# Side-chain swaps in an antibody against AriR

The target is the two-component-system connector protein AriR: MTQITLHKSEIYATLPNTALTAYFRNAGDMLADEAVLLGAVIRSILATDGHLTNKAIIQRLIEAIESTDDVVTIDIVRKTLEIVVDHTTDDI

The starting antibody Fv, with residues prefixed H: or L: and numbered sequentially along each chain (target residues take no prefix), is: VH: QVQLVQSGAEVKKPGASVKVSCKASGYTFTFYNINWVRQAPRQGLEWMGMIYPYSGNTRYAQKFKDRVTMTRDTSTSTVYMELSSLRSEDTAVYYCARDLLTALGLIFDYWGQGTLVTVSS VL: DIVMTQTPLSLSVTPGQPASISCRSSEFLEILGGNPPLYWYLHKPGQPPQLLIYLVSYRYSGVPDRFSGSGSGTDFTLKISRVEAEDVGVYYCMQWGVEEITFGGGTKVEIK

Predicted structure:
């Protein structure tokens, strides 16, 4: 059975909404750490749930914040969470 | 400190089932996936499946999907792996390992001590 | 399934000399941000496997800097700059896939 192998540009397309996709694509290297985190989050959700939702992304980011006390890592996770939350309120 | 403590060695006959436990401590149990990996004698490592204790959702390797069941008990911070219809080729050491869903992508940073399951007629 | 092929099957290394282990995947390993989900583990006899390298090139906490990982796409390498007696064991690469997680076949490292 073939694994889903996601290229960089395709992973952005798997995000739950187009505004979030556009935000990460347009940011380039300014959000490199946040993009790596989000990729790990997406892969974990797909592995356990088989599909991707904003709710699942937010839950996993909250778990990440609560699971580490490294200040730099927490900042990256918080920034990613803020971006996701800000772009989920644009959907009706 | 993080620990994963597994149940003891088991000897089974072909056709039987085995249930191995993995008790977690030192971290928030529901936030991390638990994976099961086995190693048969003179063989490499083989992933069997995972469970996300927050939801109880599982994903099984295709090879095992019809014979494996993973469950958890959040009140005891314990994951169980049950393998049914045992064959001699299921003789192996079975490991539980957690995966950390964070920016660091830490996968299997902590492992249980392993449980030898021997299947013999 | 993504097949992970390791070479060589075994290495016999003079202490203090370098070692290099190759891992090739049957498909590209890419994720958001270009950090392939490729990992290296050391399995010593009588112990559970231990994480060495995560996401191609990051050393896990406590892993000596003589260990380094590199690669992209389908080709990945673990290097040990100076092999020591404590480095003996079987090394595995692993890919963390959405549907399945798969390990390489292993590379046994011995001191000669």
């Amino acid at each position: 059975m073939t694994q889903i192998t996601l290229h960089k540009s395709e992973i952005y397309a798997t995000l739950p909404n187009t505004a979030l996709t556009a935000y990460f694509r347009n940011a380039g290297d300014m959000l490199a750490d946040e993009a790596v985190l989000l990729g790990a989050v997406i892969r974990s959700i797909l592995a356990t749930d088989g599909h991707l939702t904003n709710k699942a992304i937010i839950q996993r980011l909250i778990e990440a914040i609560e699971s580490t006390d490294d200040v730099v890592t927490i900042d990256i996770v918080r920034k990613t969470l803020e971006i996701v939350v800000d772009h989920t309120t644009d959907d009706i | 400190q993080v620990q994963l403590v597994q149940s003891g060695a088991e000897v089974k006959k072909p056709g039987a089932s085995v249930k191995v436990s993995c008790k977690a401590s030192g971290y928030t149990f529901t936030f991390y996936n638990i994976n099961w990996v086995r190693q048969a004698p003179r063989q490499g490592l083989e992933w069997m499946g995972m469970i996300y204790p927050y939801s109880g959702n599982t994903r099984y390797a295709q090879k095992f999907k019809d014979r494996v069941t993973m469950t958890r008990d959040t009140s005891t911070s314990t994951v169980y792996m049950e393998l049914s219809s045992l064959r001699s080729e299921d003789t192996a050491v079975y490991y539980c390992a957690r995966d950390l869903l964070t920016a660091l992508g830490l996968i299997f940073d902590y492992w249980g001590q392993g449980t030898l399951v021997t299947v013999s007629s | 399934d993504i097949v992970m092929t390791q070479t060589p099957l075994s290495l016999s290394v003079t202490p203090g000399q370098p070692a290099s282990i190759s891992c090739r995947s049957s498909e590209f390993l890419e994720i958001l941000g270009g950090n392939p989900p490729l990992y290296w583990y050391l399995h010593k006899p009588g112990q559970p496997p231990q994480l060495l390298i995560y996401l191609v090139s990051y050393r896990y906490s406590g892993v000596p800097d003589r260990f380094s990982g590199s690669g992209s796409g389908t080709d990945f390498t673990l290097k040990i700059s100076r092999v020591e007696a404590e480095d003996v064991g079987v090394y595995y690469c692993m890919q963390w896939g959405v549907e399945e997680i798969t390990f390489g076949g292993g590379t046994k490292v011995e001191i000669k």

All structures and binding outcomes here are computed predictions, not measurements.

## The heavy chain's CDR-H3 loop

The predicted outcome of H:L104H is a large gain in binding. H:Leu104 only grazes the target's Thr73, and the histidine only grazes Val36, which explains little. The benefit may be indirect: H:Leu101 now rests against Leu37, H:Tyr32 hydrogen-bonds to the Ser67 backbone, and the L:Glu30 backbone bonds to Arg43. This variant becomes the baseline, the design on which further swaps are made.

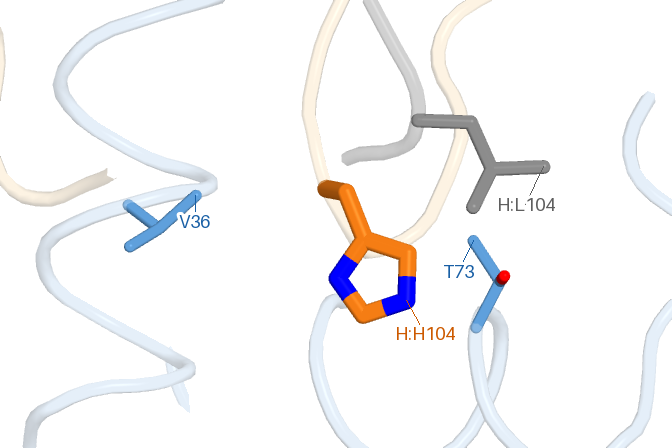
H:L104H beside Val36 and Thr73, with the old side chain gray, the new one orange and target residues blue. In every panel, a dashed line is a polar contact in that particular model; a bond that most other predictions lack is treated as absent in the text.

With H:L101G in place, the antibody is predicted to bind far worse. H:Leu101 lies against Leu37, whereas glycine merely brushes Ala40 and Ser44. Removing the side chain probably sacrifices hydrophobic packing and loosens the loop.

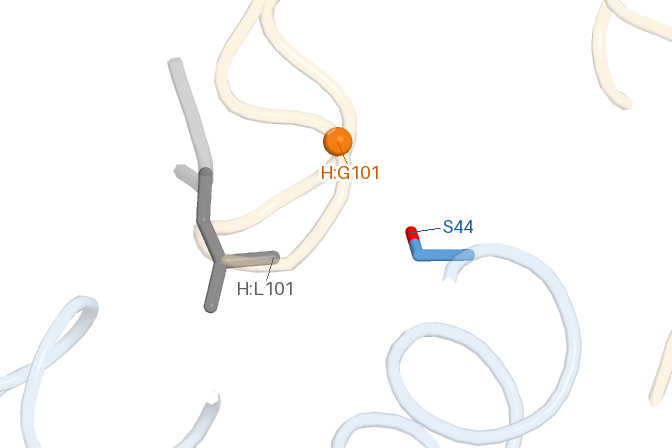
H:L101G near Ser44, with the old binder laid onto the new pose.

## CDR-H1, CDR-H2 and CDR-L3

As long as H:R59Y is included, expected binding falls far below the baseline. H:Arg59 lies against Ala47 and hydrogen-bonds to the backbones of Leu46 and Ala47. Tyrosine lacks arginine's multiple donors, a likely reason, although the variant cannot be placed reliably enough to read its contacts.

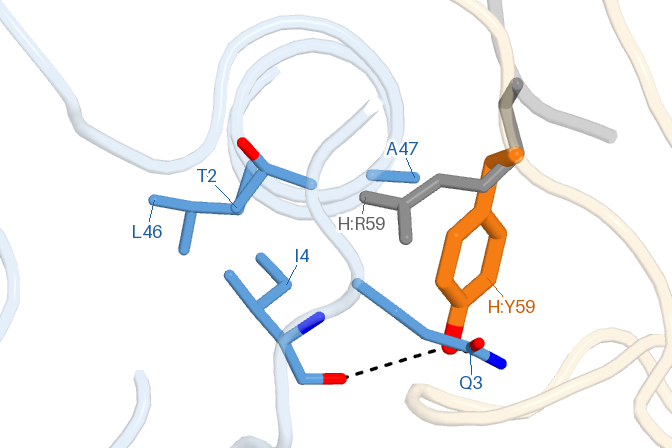
H:R59Y with Thr2, Gln3, Ile4, Leu46 and Ala47.

Next to the baseline, the variant pairing H:F31H with L:G97W is predicted to bind worse. Histidine keeps phenylalanine's contact with Glu63 and hydrogen-bonds to Glu66. Tryptophan reaches Thr5, Leu6 and His7, where glycine only skimmed Arg43. However, L:Glu30 loses its salt bridge and backbone hydrogen bond to Arg43. These losses may outweigh the additions, but neither swap can be blamed alone.

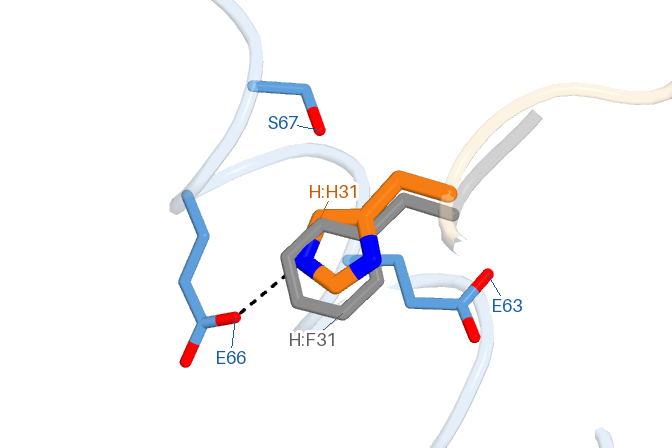
H:F31H with Glu63, Glu66 and Ser67.

The computed outcome of H:Y52D with L:E99N is a large loss of binding, with no dependable pose. H:Tyr52 sits against Thr48, Arg60 and Glu63 and hydrogen-bonds to Glu63, while L:Glu99 has no lasting contact. Losing the ring is therefore the likelier cause, though the pair does not isolate it.

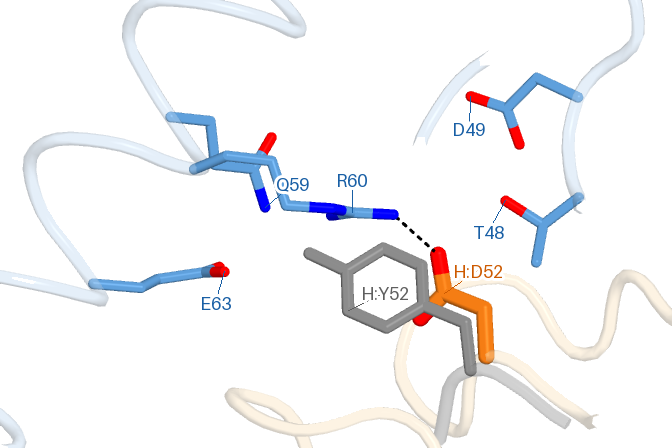
H:Y52D with Thr48, Asp49, Gln59, Arg60 and Glu63.

## Around the target's Gly39 and Arg43

With L:P37L in place, modelled binding is weaker. Both proline and leucine contact Arg43, but L:Leu32 leaves Ile11 and Arg43, and L:Glu30 loses its backbone bond. Proline's rigidity may help hold CDR-L1 in shape.

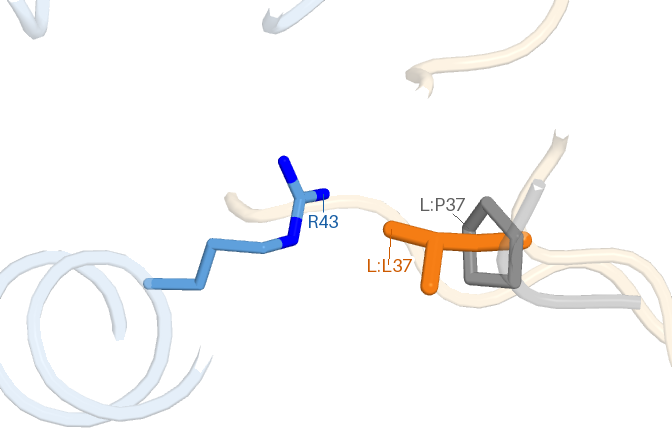
L:P37L beside Arg43.

Carrying L:L32M, the antibody is expected to track the baseline closely. Leucine touches Leu6, Ile11, Gly39 and Arg43; methionine keeps Ile11 and Gly39 and adds Ile42. Another hydrophobic side chain apparently serves, even though L:Glu30 loses both links to Arg43.

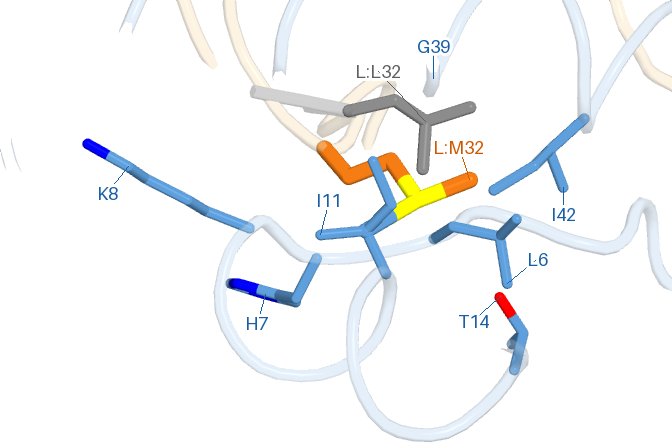
L:L32M with Leu6, His7, Lys8, Ile11, Thr14, Gly39 and Ile42.

Next to the baseline, H:N33D with L:L32H gives far worse predicted binding. H:Asn33 hydrogen-bonds to Ser44, and the aspartate instead forms a salt bridge with Arg60. Of leucine's partners, L:His32 retains only Gly39. The new charge pair may not repay the lost packing, though either swap could contribute to the drop.

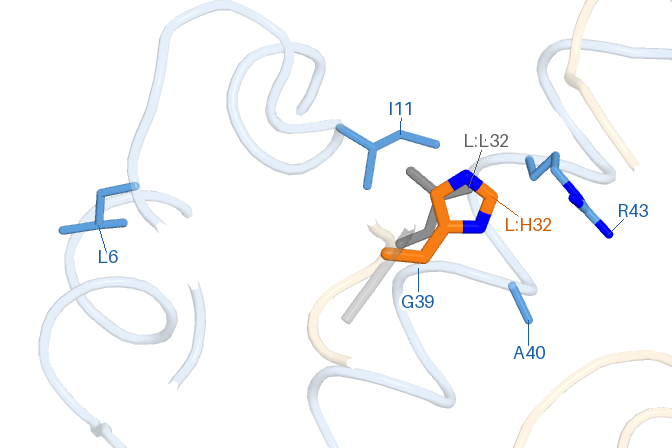
L:L32H with Leu6, Ile11, Gly39, Ala40 and Arg43.

The predicted outcome of H:T102V with L:E30Y is a loss of binding. Valine, like threonine, only skims Leu37 and Thr73. L:Tyr30 lies against Thr5 and His7 but gives up glutamate's links to Arg43, and the L:Trp96 backbone also loses its bond to that arginine. A weaker polar network there is a plausible cause, although the swaps are not separated.

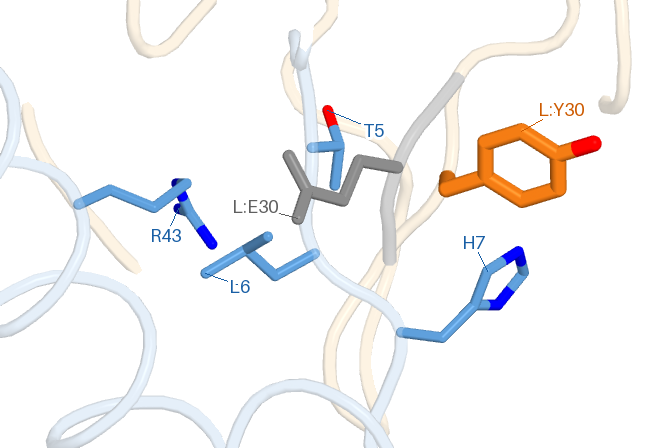
L:E30Y with Thr5, Leu6, His7 and Arg43.

## Along the target's Glu63 and Glu66

With H:F31Y and H:A103N in place, computed binding stays about the same. Tyrosine preserves the ring's contacts with Glu63 and Glu66 and adds a hydrogen bond to Glu66. H:Asn103 still touches Thr73 but lacks alanine's backbone bond to it. The effects may cancel, or both may be small, and neither swap is kept.

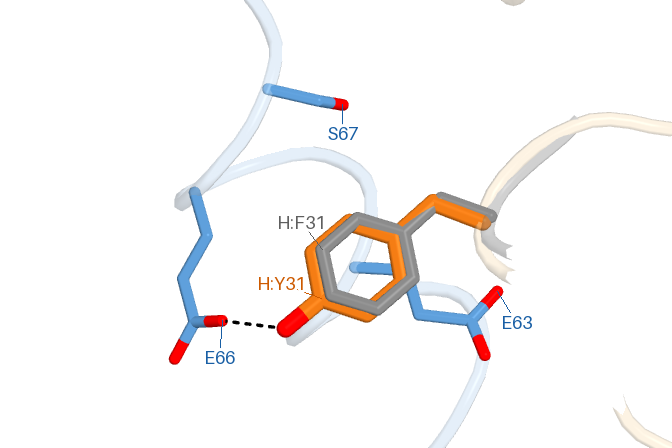
H:F31Y with Glu63, Glu66 and Ser67.

As long as H:Y52E is included, the antibody is expected to underperform the baseline badly. No reliable pose emerges. Like aspartate, glutamate removes the ring that meets Thr48, Arg60 and Glu63, and its charge may repel Glu63. This time the loss belongs to one position alone.

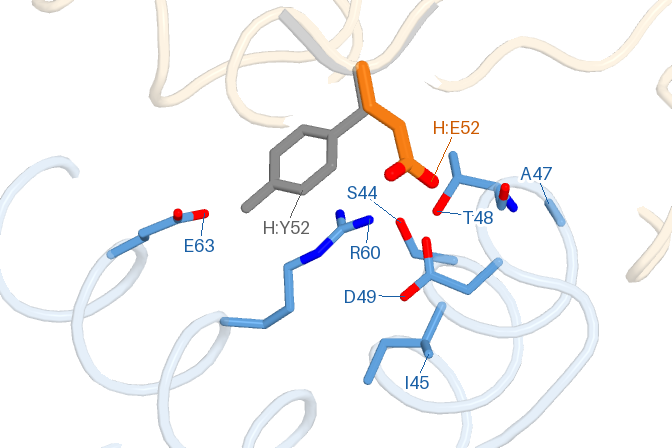
H:Y52E laid onto the earlier design's pose, with Ser44, Ile45, Ala47, Thr48, Asp49, Arg60 and Glu63.

## The target helix from Arg43 to Thr48

Compared with the baseline, the L:G97N variant is predicted to bind worse. Glycine grazes Arg43, while asparagine finds no steady partner. L:Glu30 loses its links to Arg43, and H:Arg59 its bond to Leu46. Together with the tryptophan variant, this suggests that a side chain here disturbs the surrounding fit.

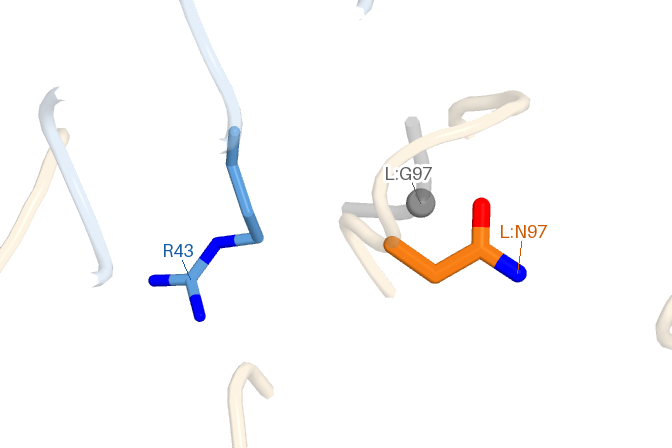
L:G97N beside Arg43.

The modelled outcome of H:R59W is a large loss of binding. Tryptophan still touches Ala47, but both hydrogen bonds to the target backbone disappear, and L:Val98 leaves Leu46. With two aromatic replacements faring poorly, this site appears to need arginine's donors more than bulk.

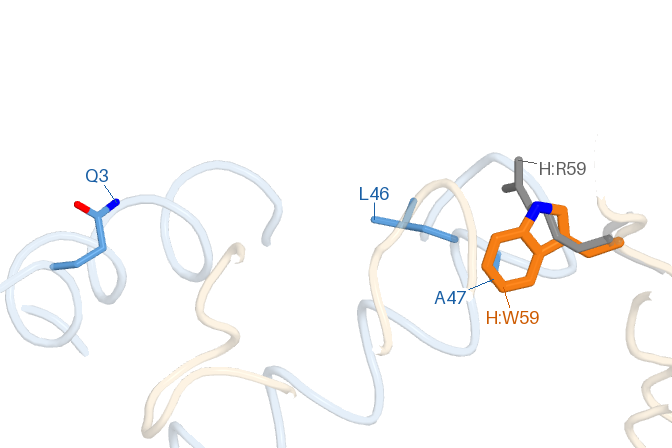
H:R59W with Gln3, Leu46 and Ala47.

With H:N33V and L:E27W in place, the antibody is predicted to bind better. Valine gives up asparagine's hydrogen bond to Ser44 and lightly touches Ser44 and Thr48, while H:Asn57 gains a bond to the Thr48 backbone. Neither L:Glu27 nor L:Trp27 holds a steady contact in this comparison. The contacts do not clearly explain the gain or assign it to either swap. Both enter the baseline.

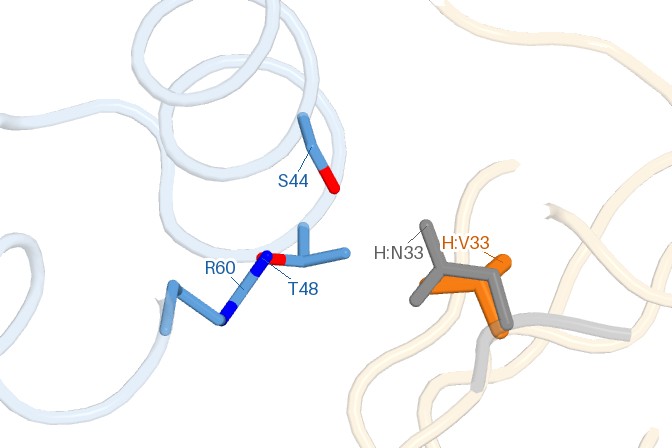
H:N33V with Ser44, Thr48 and Arg60.

## The CDR-H3 and CDR-L1 contacts

With H:A103H included, expected binding stays close to the new baseline. Alanine makes only glancing contacts here, whereas histidine settles against Val72, Thr73 and Ile76 and bonds to Thr73 through both backbone and side chain. The cost of stripping water from polar groups may offset these additions. The swap is not kept.

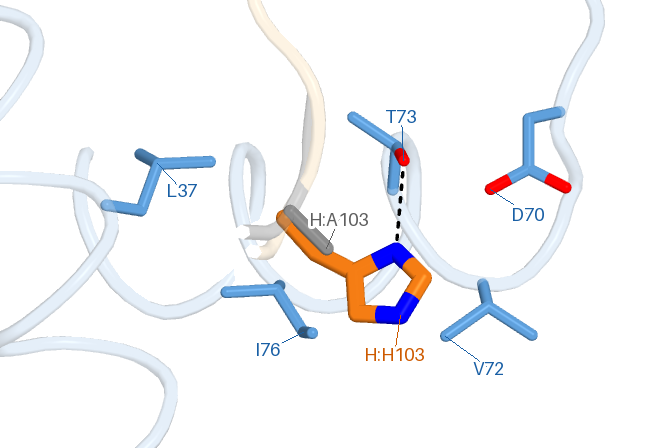
H:A103H with Leu37, Asp70, Val72, Thr73 and Ile76.

Next to the baseline, the L:E30A variant has far weaker predicted binding. The backbone bond to Arg43 disappears, alanine just brushes Lys8, and the pose shifts. Since alanine has the same backbone atoms, glutamate's side chain probably helps position the loop, perhaps through attraction to Arg43.

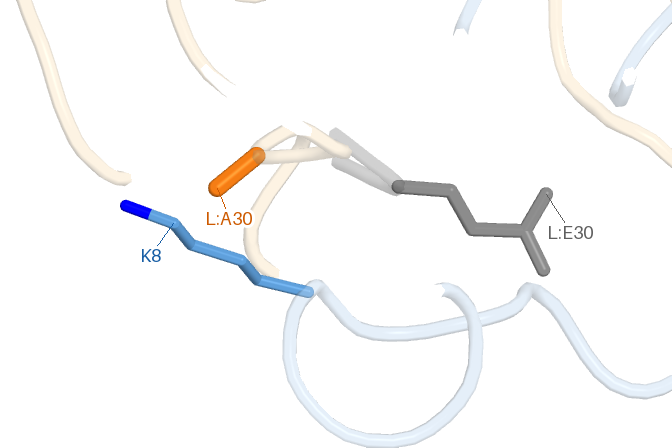
L:E30A near Lys8, with the old binder laid onto the new pose.

## CDR-H1 beside the target's Glu66 and Ser67

The predicted outcome of H:Y32R is a gain in binding. Arginine stays against Ser67 without tyrosine's hydrogen bonds. Elsewhere, the H:Ala103 backbone bonds to Thr73 and L:Leu32 regains Ile11, although L:Glu30 loses its backbone bond. A positive charge may suit the nearby Glu63 and Glu66, but no salt bridge appears. The swap joins the baseline.

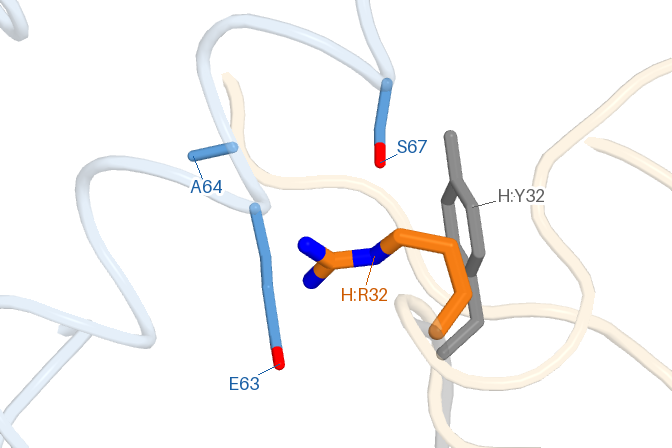
H:Y32R with Glu63, Ala64 and Ser67.

With H:T28P in place, modelled binding is essentially unchanged. Threonine hydrogen-bonds to Glu66, which proline scarcely reaches, so that bond seems to contribute little overall. The baseline keeps threonine.

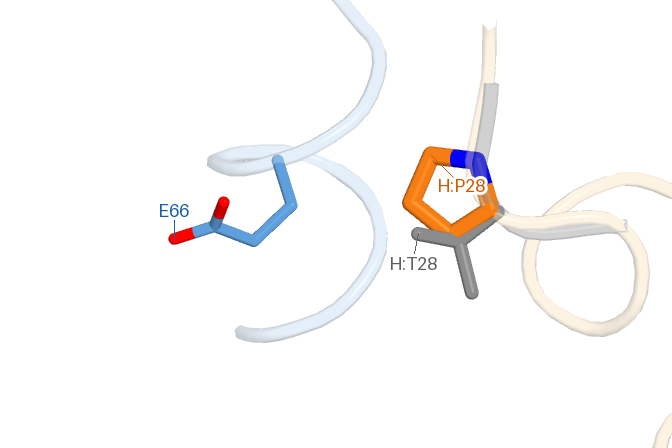
H:T28P beside Glu66.

## The whole interface

The best design carries H:Y32R, H:N33V, H:L104H and L:E27W. It is predicted to bind far better than the start, with a confidently modelled interface.

Its sequence is: VH: QVQLVQSGAEVKKPGASVKVSCKASGYTFTFRVINWVRQAPRQGLEWMGMIYPYSGNTRYAQKFKDRVTMTRDTSTSTVYMELSSLRSEDTAVYYCARDLLTAHGLIFDYWGQGTLVTVSS VL: DIVMTQTPLSLSVTPGQPASISCRSSWFLEILGGNPPLYWYLHKPGQPPQLLIYLVSYRYSGVPDRFSGSGSGTDFTLKISRVEAEDVGVYYCMQWGVEEITFGGGTKVEIK

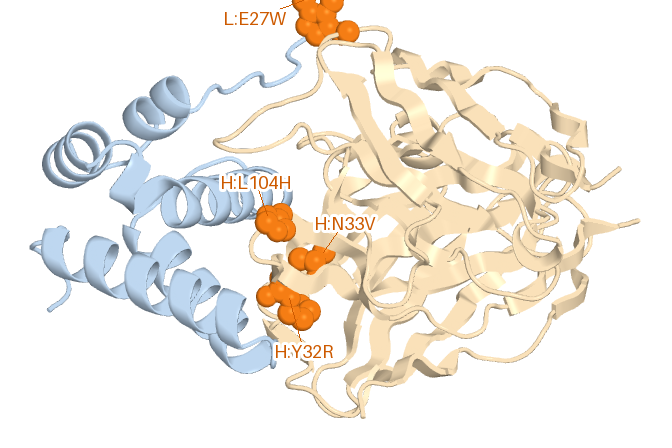
The final complex, with the target pale blue, the binder pale orange and side chains that differ from the start as orange spheres.

On the heavy chain, the predictions favor three anchors: the hydrogen-bond donors of H:Arg59 at the Leu46 and Ala47 backbone, the ring of H:Tyr52 across Thr48, Arg60 and Glu63, and hydrophobic H:Leu101 against Leu37 and Ala64. On the light chain, they favor acidic L:Glu30 and hydrophobic L:Leu32 or L:Met32, with L:Pro37 and L:Gly97 preserved near Arg43, which L:Trp96 and L:Val98 also engage.

Around these anchors, the predictions favor H:His104, positively charged H:Arg32, and H:Val33 together with L:Trp27, which touches Gln3 in the final model. They disfavor aromatics in place of H:Arg59, acids in place of H:Tyr52, and trimming H:Leu101 or L:Glu30. Extra contacts alone do not ensure better predicted binding, so each swap is best judged across the whole interface.